Mutations in a minibinder directed at an N-acetyltransferase domain-containing protein

The binder covers a largely helical surface of an N-acetyltransferase domain-containing protein, where aromatic and aliphatic side chains lie among charged and polar ones. It is a 78-residue minibinder that meets this surface with its first and third helices.

Target sequence: MGMSVTISVATEQDAEQIFKLQYLCFQSEAALYGNYRIDPLVQSLDSVRQEVAADCVYVARLGEEVVGSVRGSVTDDGSASIGKLCVHPRLQGHGIGARLLRAAESALAGERGAKRFRLHTGHRSENNLRLYRRVGYETVGTSQGSDGVPMIVLEKAAEAYVATA

Starting binder sequence: NNNEDEEEKLALKVLIKLKEVGIDIALARKRKGKKIDDEEAARGMRKAVKKFFPSYDKKKAEELIKYAIKQVKKLFGQ

Structure prediction before any mutation:
Amino acid sequence: MGMSVTISVATEQDAEQIFKLQYLCFQSEAALYGNYRIDPLVQSLDSVRQEVAADCVYVARLGEEVVGSVRGSVTDDGSASIGKLCVHPRLQGHGIGARLLRAAESALAGERGAKRFRLHTGHRSENNLRLYRRVGYETVGTSQGSDGVPMIVLEKAAEAYVATA
Amino acid sequence: NNNEDEEEKLALKVLIKLKEVGIDIALARKRKGKKIDDEEAARGMRKAVKKFFPSYDKKKAEELIKYAIKQVKKLFGQ
């Protein structure tokens, strides 16, 4: 790549690009399960804006273009839910997803007190599973999405991020 | 059944492109403080069908356009 990709916290100005990127990135996931009503494809722009304002959201930027995004929030049990990880298809395979995950994990553990990270991915989403296992996630169970897609639940302890306490 | 599967796959590709076009039109109008205009969206979507799917059936395209506009409006709370 001639230009470097940077990772930074999302701002309100990023919401439209995140919304468009989400629509682009989840087409292949929808095709894999034959389901074009999965949440990332039906989420409204206003809902994306609300998540950017309230949640831990990071973006990958190439210049001014948002080319990757991830969202996380801390739930009542002290774990953080991480999801909607996407990287522009033309930029996949360059470690951007792992960089986004590390940024979100660091912020969730350090700034929002998360003790554990949890994510869900489709059981046939092999590239996602490979990425998550490579960065330290382990399968802890399965679940069924509201749309009927079988999901694998993975978790990772936040211990690496809290050693400074 | 392969022919039905291929027709369904093509219709999905058309619909995906129409929603992409509709989202761009809706964002441009939102920046001007305006709601989605059905006729403007339909015109943009027809141009996309002509450009990217020139052999696609016109009656089926119109049905997909009406559906795509409804879907885009939901994404924008309209």

In the starting design, the binder's first helix runs across target E16, F19, K20, Y23, Q27 and Y36, while its third helix rests against target F19, V42 and L45. All structures and effects on binding described here are computed predictions, not laboratory measurements. Mutations are always in the binder, and each variant is built on and compared with the incumbent, the best design up to that point.

1. L27->F + Q71->R scores below the incumbent. In the first helix, the phenyl ring keeps the leucine's contacts with target E16 and K20 and also reaches F19 and L45. In the third helix, R71 only grazes target V42, where the glutamine had no steady partner. The salt bridge to target E16 passes from binder R31 to K30. These contacts do not explain the decline, and the pair is set aside.

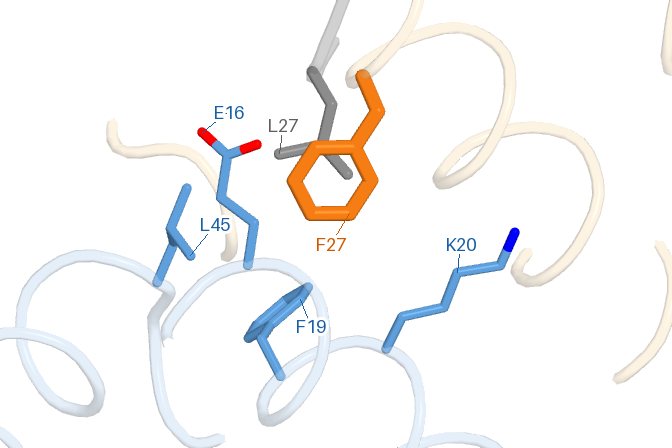
Binder L27->F beside target E16, F19, K20 and L45, with the old side chain gray, the new one orange and target residues blue. Each close-up shows one of several predicted models, with close polar atoms joined by dashes; the text counts only contacts that most of the models share.

2. L12->E leaves computed binding about level. The first-helix leucine lay against the target's Y36 loop, whereas the glutamate just brushes target A31. Elsewhere, binder K19 gains a hydrogen bond to target Q27, and some packing contacts are exchanged for others. The contact with Y36 appears dispensable, but the incumbent stays.

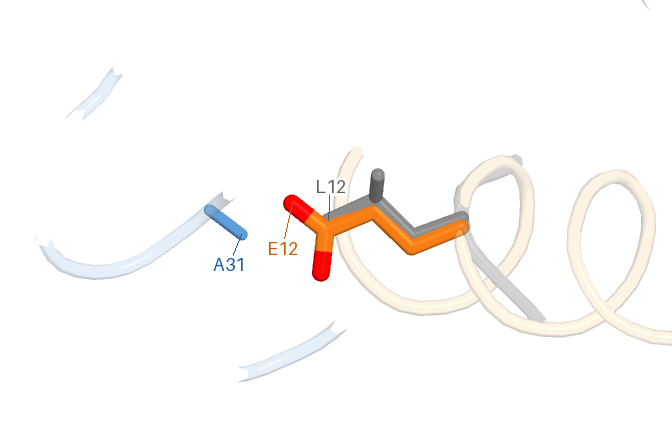
L12->E near target A31, with the old binder laid onto the new pose.

3. K19->H sharply lowers predicted affinity. The lysine, in the first helix, rested against target Y23, and with histidine the binder can no longer be placed reliably. A short, rigid, polar ring may be a poor substitute for the lysine's flexible hydrocarbon stem.

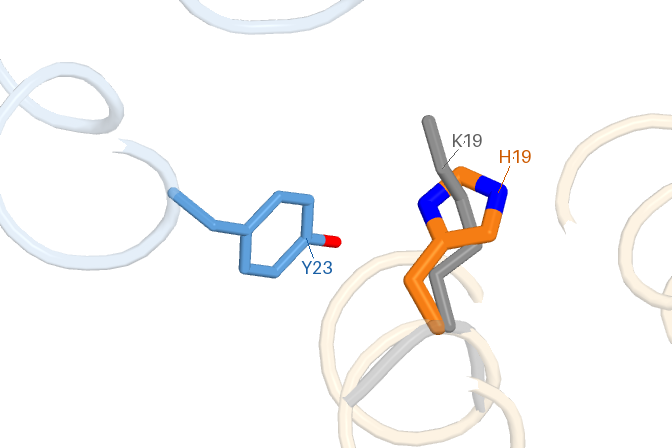
K19->H beside target Y23, with the variant laid onto the earlier design's pose.

4. E20->R is predicted to be harmful. The first-helix glutamate only skimmed target Y23, and the arginine lies more fully against it, while binder I23 loses contact with target F19. The added packing brings no benefit, possibly because a positive charge is unwelcome here.

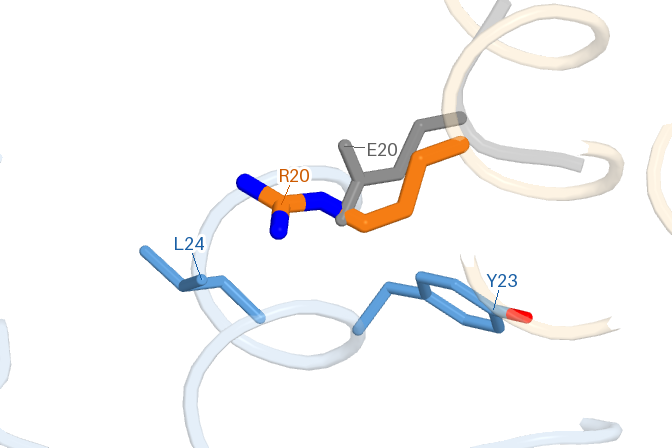
E20->R with target Y23 and L24.

5. With E8->K + I16->T, computed binding goes down. Both sit in the first helix, and position 8 has no steady target contact in either form. I16 lay against target Q27 and Y36 and made a backbone hydrogen bond to Y23, whereas T16 touches only Q27, to which it hydrogen bonds. Lost nonpolar surface is a plausible cause, although the charge reversal at position 8 may contribute.

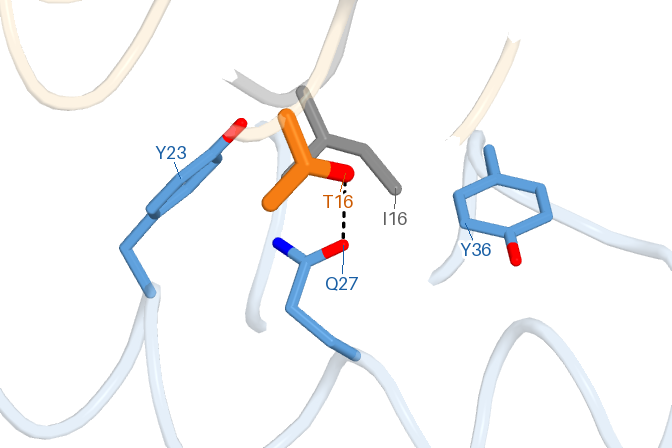
I16->T among target Y23, Q27 and Y36.

6. I23->F scores far below the incumbent. The first-helix isoleucine fitted against the rings of target F19 and Y23, and the variant has no dependable binding arrangement. Phenylalanine preserves the nonpolar character, so its greater size or flat shape is the likely problem.

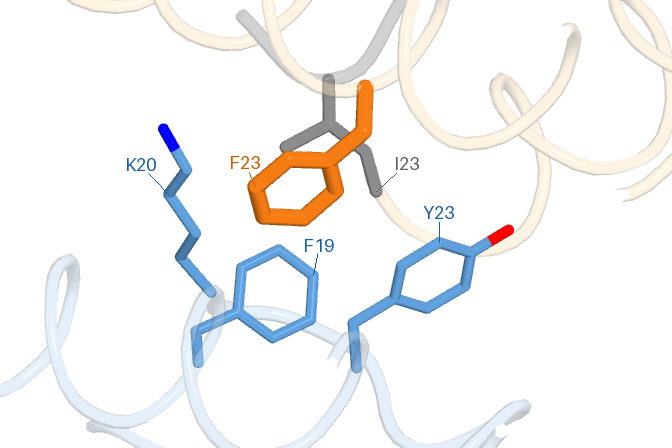
I23->F with target F19, K20 and Y23.

7. D24->A is expected to reduce affinity greatly. The aspartate formed a salt bridge from the first helix to target K20, and alanine makes no lasting contact at all. With no other contact change to account for the drop, this charge pair appears to be an anchor.

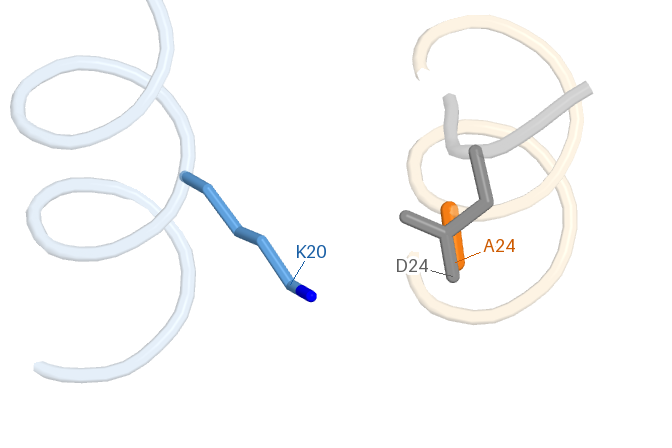
D24->A opposite target K20.

8. I16->Y + L75->V brings a steep fall in predicted affinity. The binder's position becomes uncertain, so no new contacts can be assigned. I16 had lain by target Y23, Q27 and Y36, while L75, in the third helix, touched target F19 and V42 and shared a backbone hydrogen bond with L45. Tyrosine may crowd its site, or the shorter valine, which favors helices less, may fail to fill its own. The two effects cannot be separated.

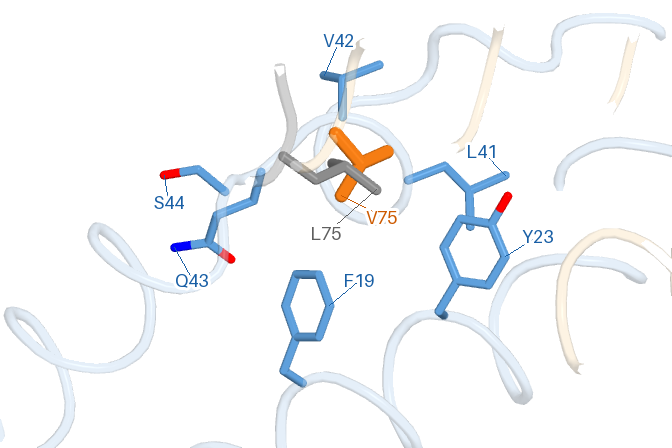
L75->V near target F19, Y23, L41, V42, Q43 and S44.

9. E20->K scores below the incumbent. The lysine makes only glancing contact with target Y23 and L24, much as the glutamate did with Y23. Packing offers little explanation, but both basic residues tried here lower computed binding, which suggests a charge effect.

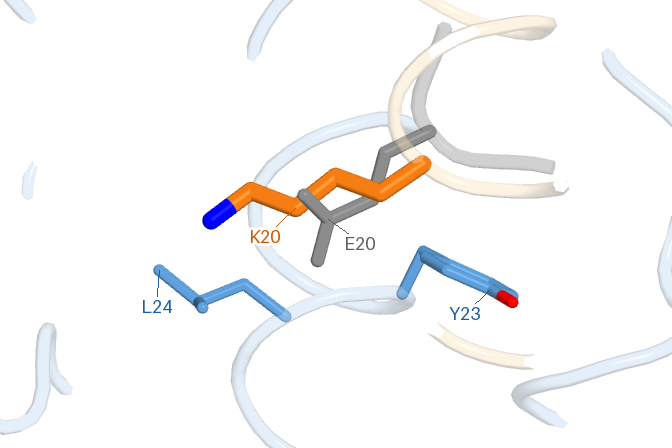
E20->K with target Y23 and L24.

10. K19->L raises predicted affinity by a large margin. The leucine keeps the contact with target Y23, adds Q27, and the binder shifts on the surface. Binder I16 and E20 now lie against target L24, although E20 also approaches the like charge of target E65. The contacts of binder L12 with target Y36, I23 with F19, and L27 with K20 are lost. Leucine probably covers the tyrosine with aliphatic surface without bringing along the polar groups of lysine or histidine. This variant becomes the incumbent.

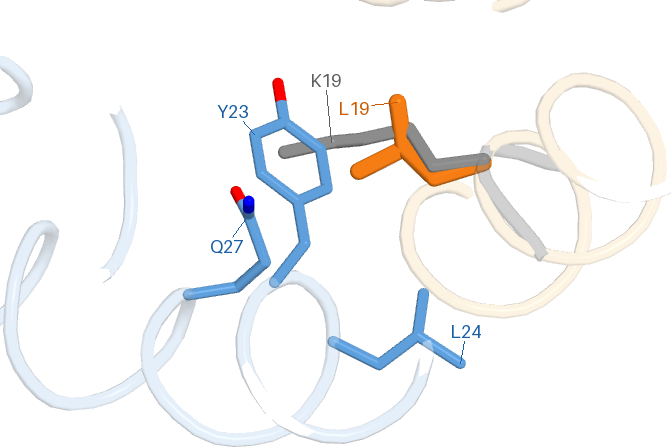
K19->L with target Y23, L24 and Q27, the old binder laid onto the new pose.

11. E20->K + L75->V is predicted to be very harmful. In the incumbent, E20 lies against target L24 near E65, and L75 against target F19 and Y23. Lysine might seem a better neighbor for E65, yet no reliable complex emerges. E20->K scored lower by itself on the earlier design, and L75->V has appeared only in pairs, so neither can be assigned the whole loss.

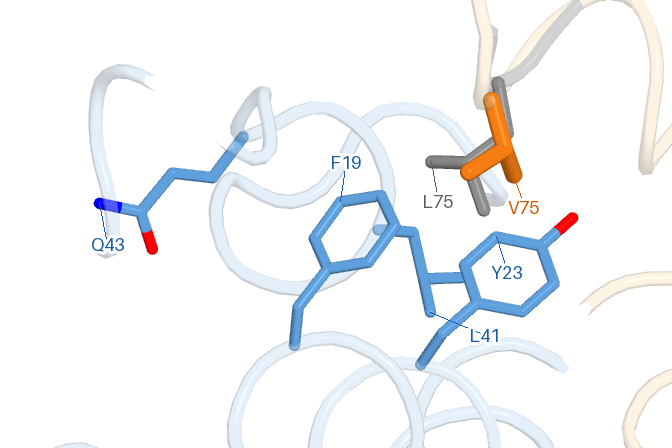
L75->V near target F19, Y23, L41 and Q43, with the variant laid onto the earlier design's pose.

12. R31->N is predicted to be harmless. This first-helix position gives up its salt bridge to target E16 for a faint contact, and binder K30 leaves target L45. Unlike the bridge from binder D24, this one seems to add little, perhaps because it lies at the edge of the interface. The incumbent is kept.

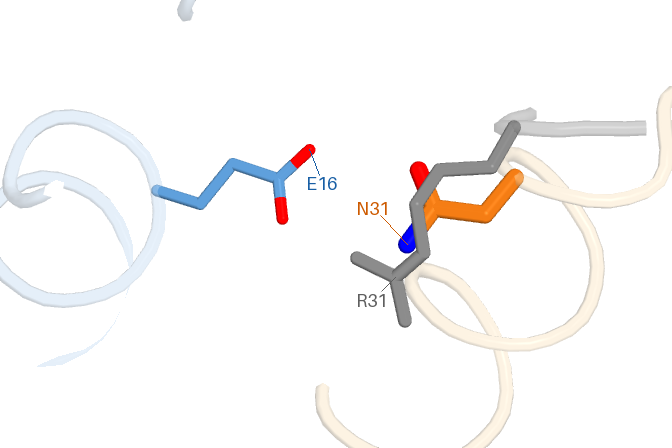
R31->N opposite target E16.

13. L27->F + Q71->R, now on the L19 background, scores above the incumbent. L27 touched only target E16, while F27 also reaches the nonpolar F19 and L45. Q71 skimmed target Y23, and the longer R71 hydrogen bonds to both Y23 and Q27. Binder K30 loses target L45, and binder F76 loses target F19. The same pair scored lower in variant 1, so the shift that came with L19 may have brought new partners within the arginine's reach. Neither mutation is tested alone, and both are carried into the new incumbent.

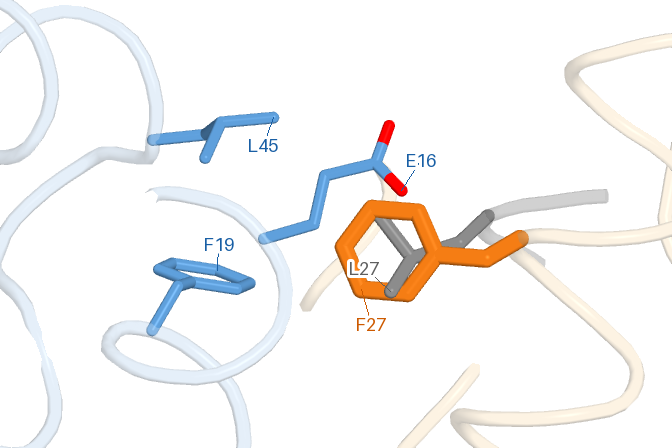
L27->F with target E16, F19 and L45.

14. With I23->N, computed binding goes down sharply. The isoleucine sat against target K20 and Y23, and asparagine leaves the binder without a well-defined placement. Taken with the phenylalanine result, this suggests that the site needs both nonpolar character and a compact shape.

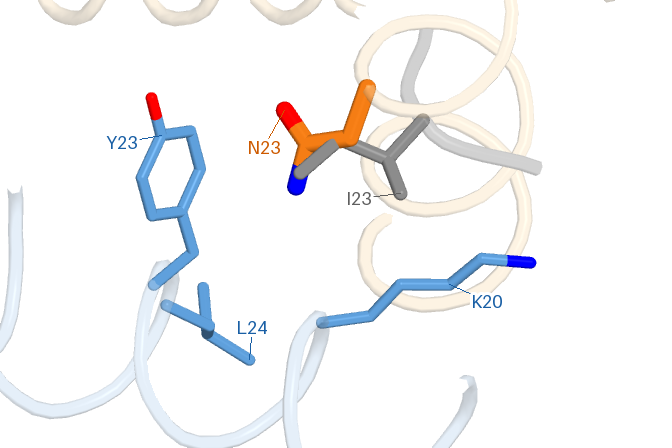
I23->N with target K20, Y23 and L24.

15. E20->P scores well below the incumbent, a large loss. The glutamate lay against target L24 and hydrogen bonded to H88, despite the nearby E65, whereas proline just brushes target Q27. The binder shifts: its L12 and I16 leave target S28 and L24 for Y36, its L19 loses target Q27, and its F27 gains target K20. Proline removes the side-chain hydrogen bond and probably distorts the first helix too.

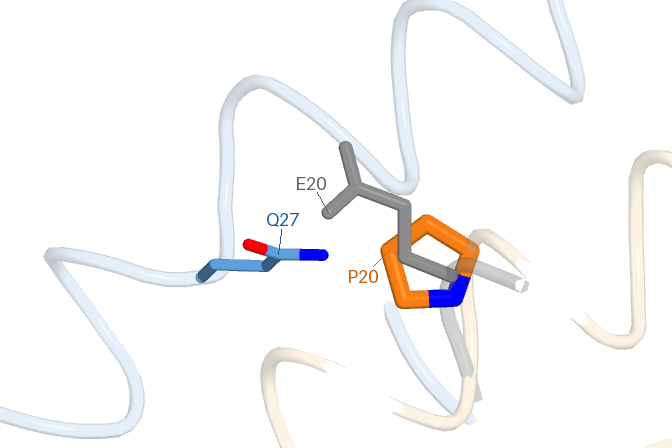
E20->P near target Q27, with the old binder laid onto the new pose.

16. L12->R leaves predicted affinity essentially unchanged. Arginine rests against target S28 just as leucine did. Tolerance of both charges at position 12 suggests a solvent-exposed site, and the incumbent is retained.

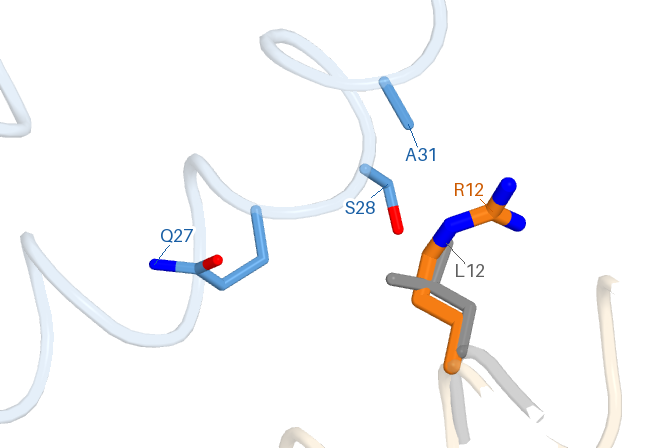
L12->R with target Q27, S28 and A31.

The best design overall is variant 13, carrying K19->L + L27->F + Q71->R. It scores far above the starting design, and its interface is predicted with confidence.

Final binder sequence: NNNEDEEEKLALKVLIKLLEVGIDIAFARKRKGKKIDDEEAARGMRKAVKKFFPSYDKKKAEELIKYAIKRVKKLFGQ

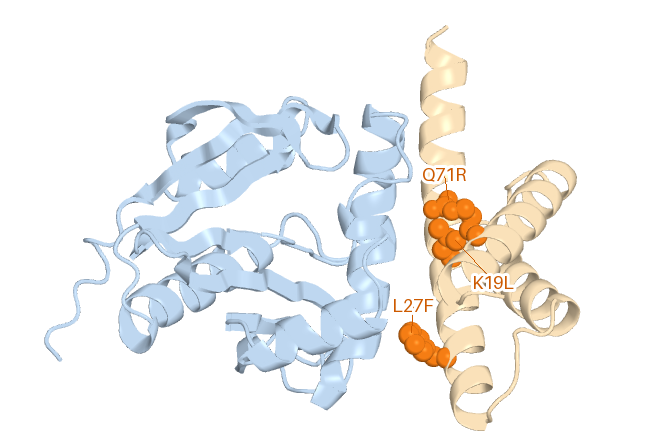
The whole final complex, with the target pale blue, the binder pale orange and side chains that differ from the start as orange spheres.

For this target, the predictions favor aliphatic side chains around its Y23: leucine at binder position 19 and isoleucine at 23, together with an aspartate at 24 to pair with target K20. Binder E20, which meets target L24 and H88, outscores every replacement tried. With L19 in place, the predictions also favor the combination of an aromatic residue at 27, against target F19 and L45, and an arginine at 71, bonding to target Y23 and Q27. Binder I16 and L75 seem worth keeping for their packing, though they were changed only in pairs, while positions 12 and 31 tolerate the substitutions tried. The changes to avoid, by the same predictions, are histidine at 19, a bulky or polar residue at 23, loss of the acid at 24, and a basic residue or proline at 20.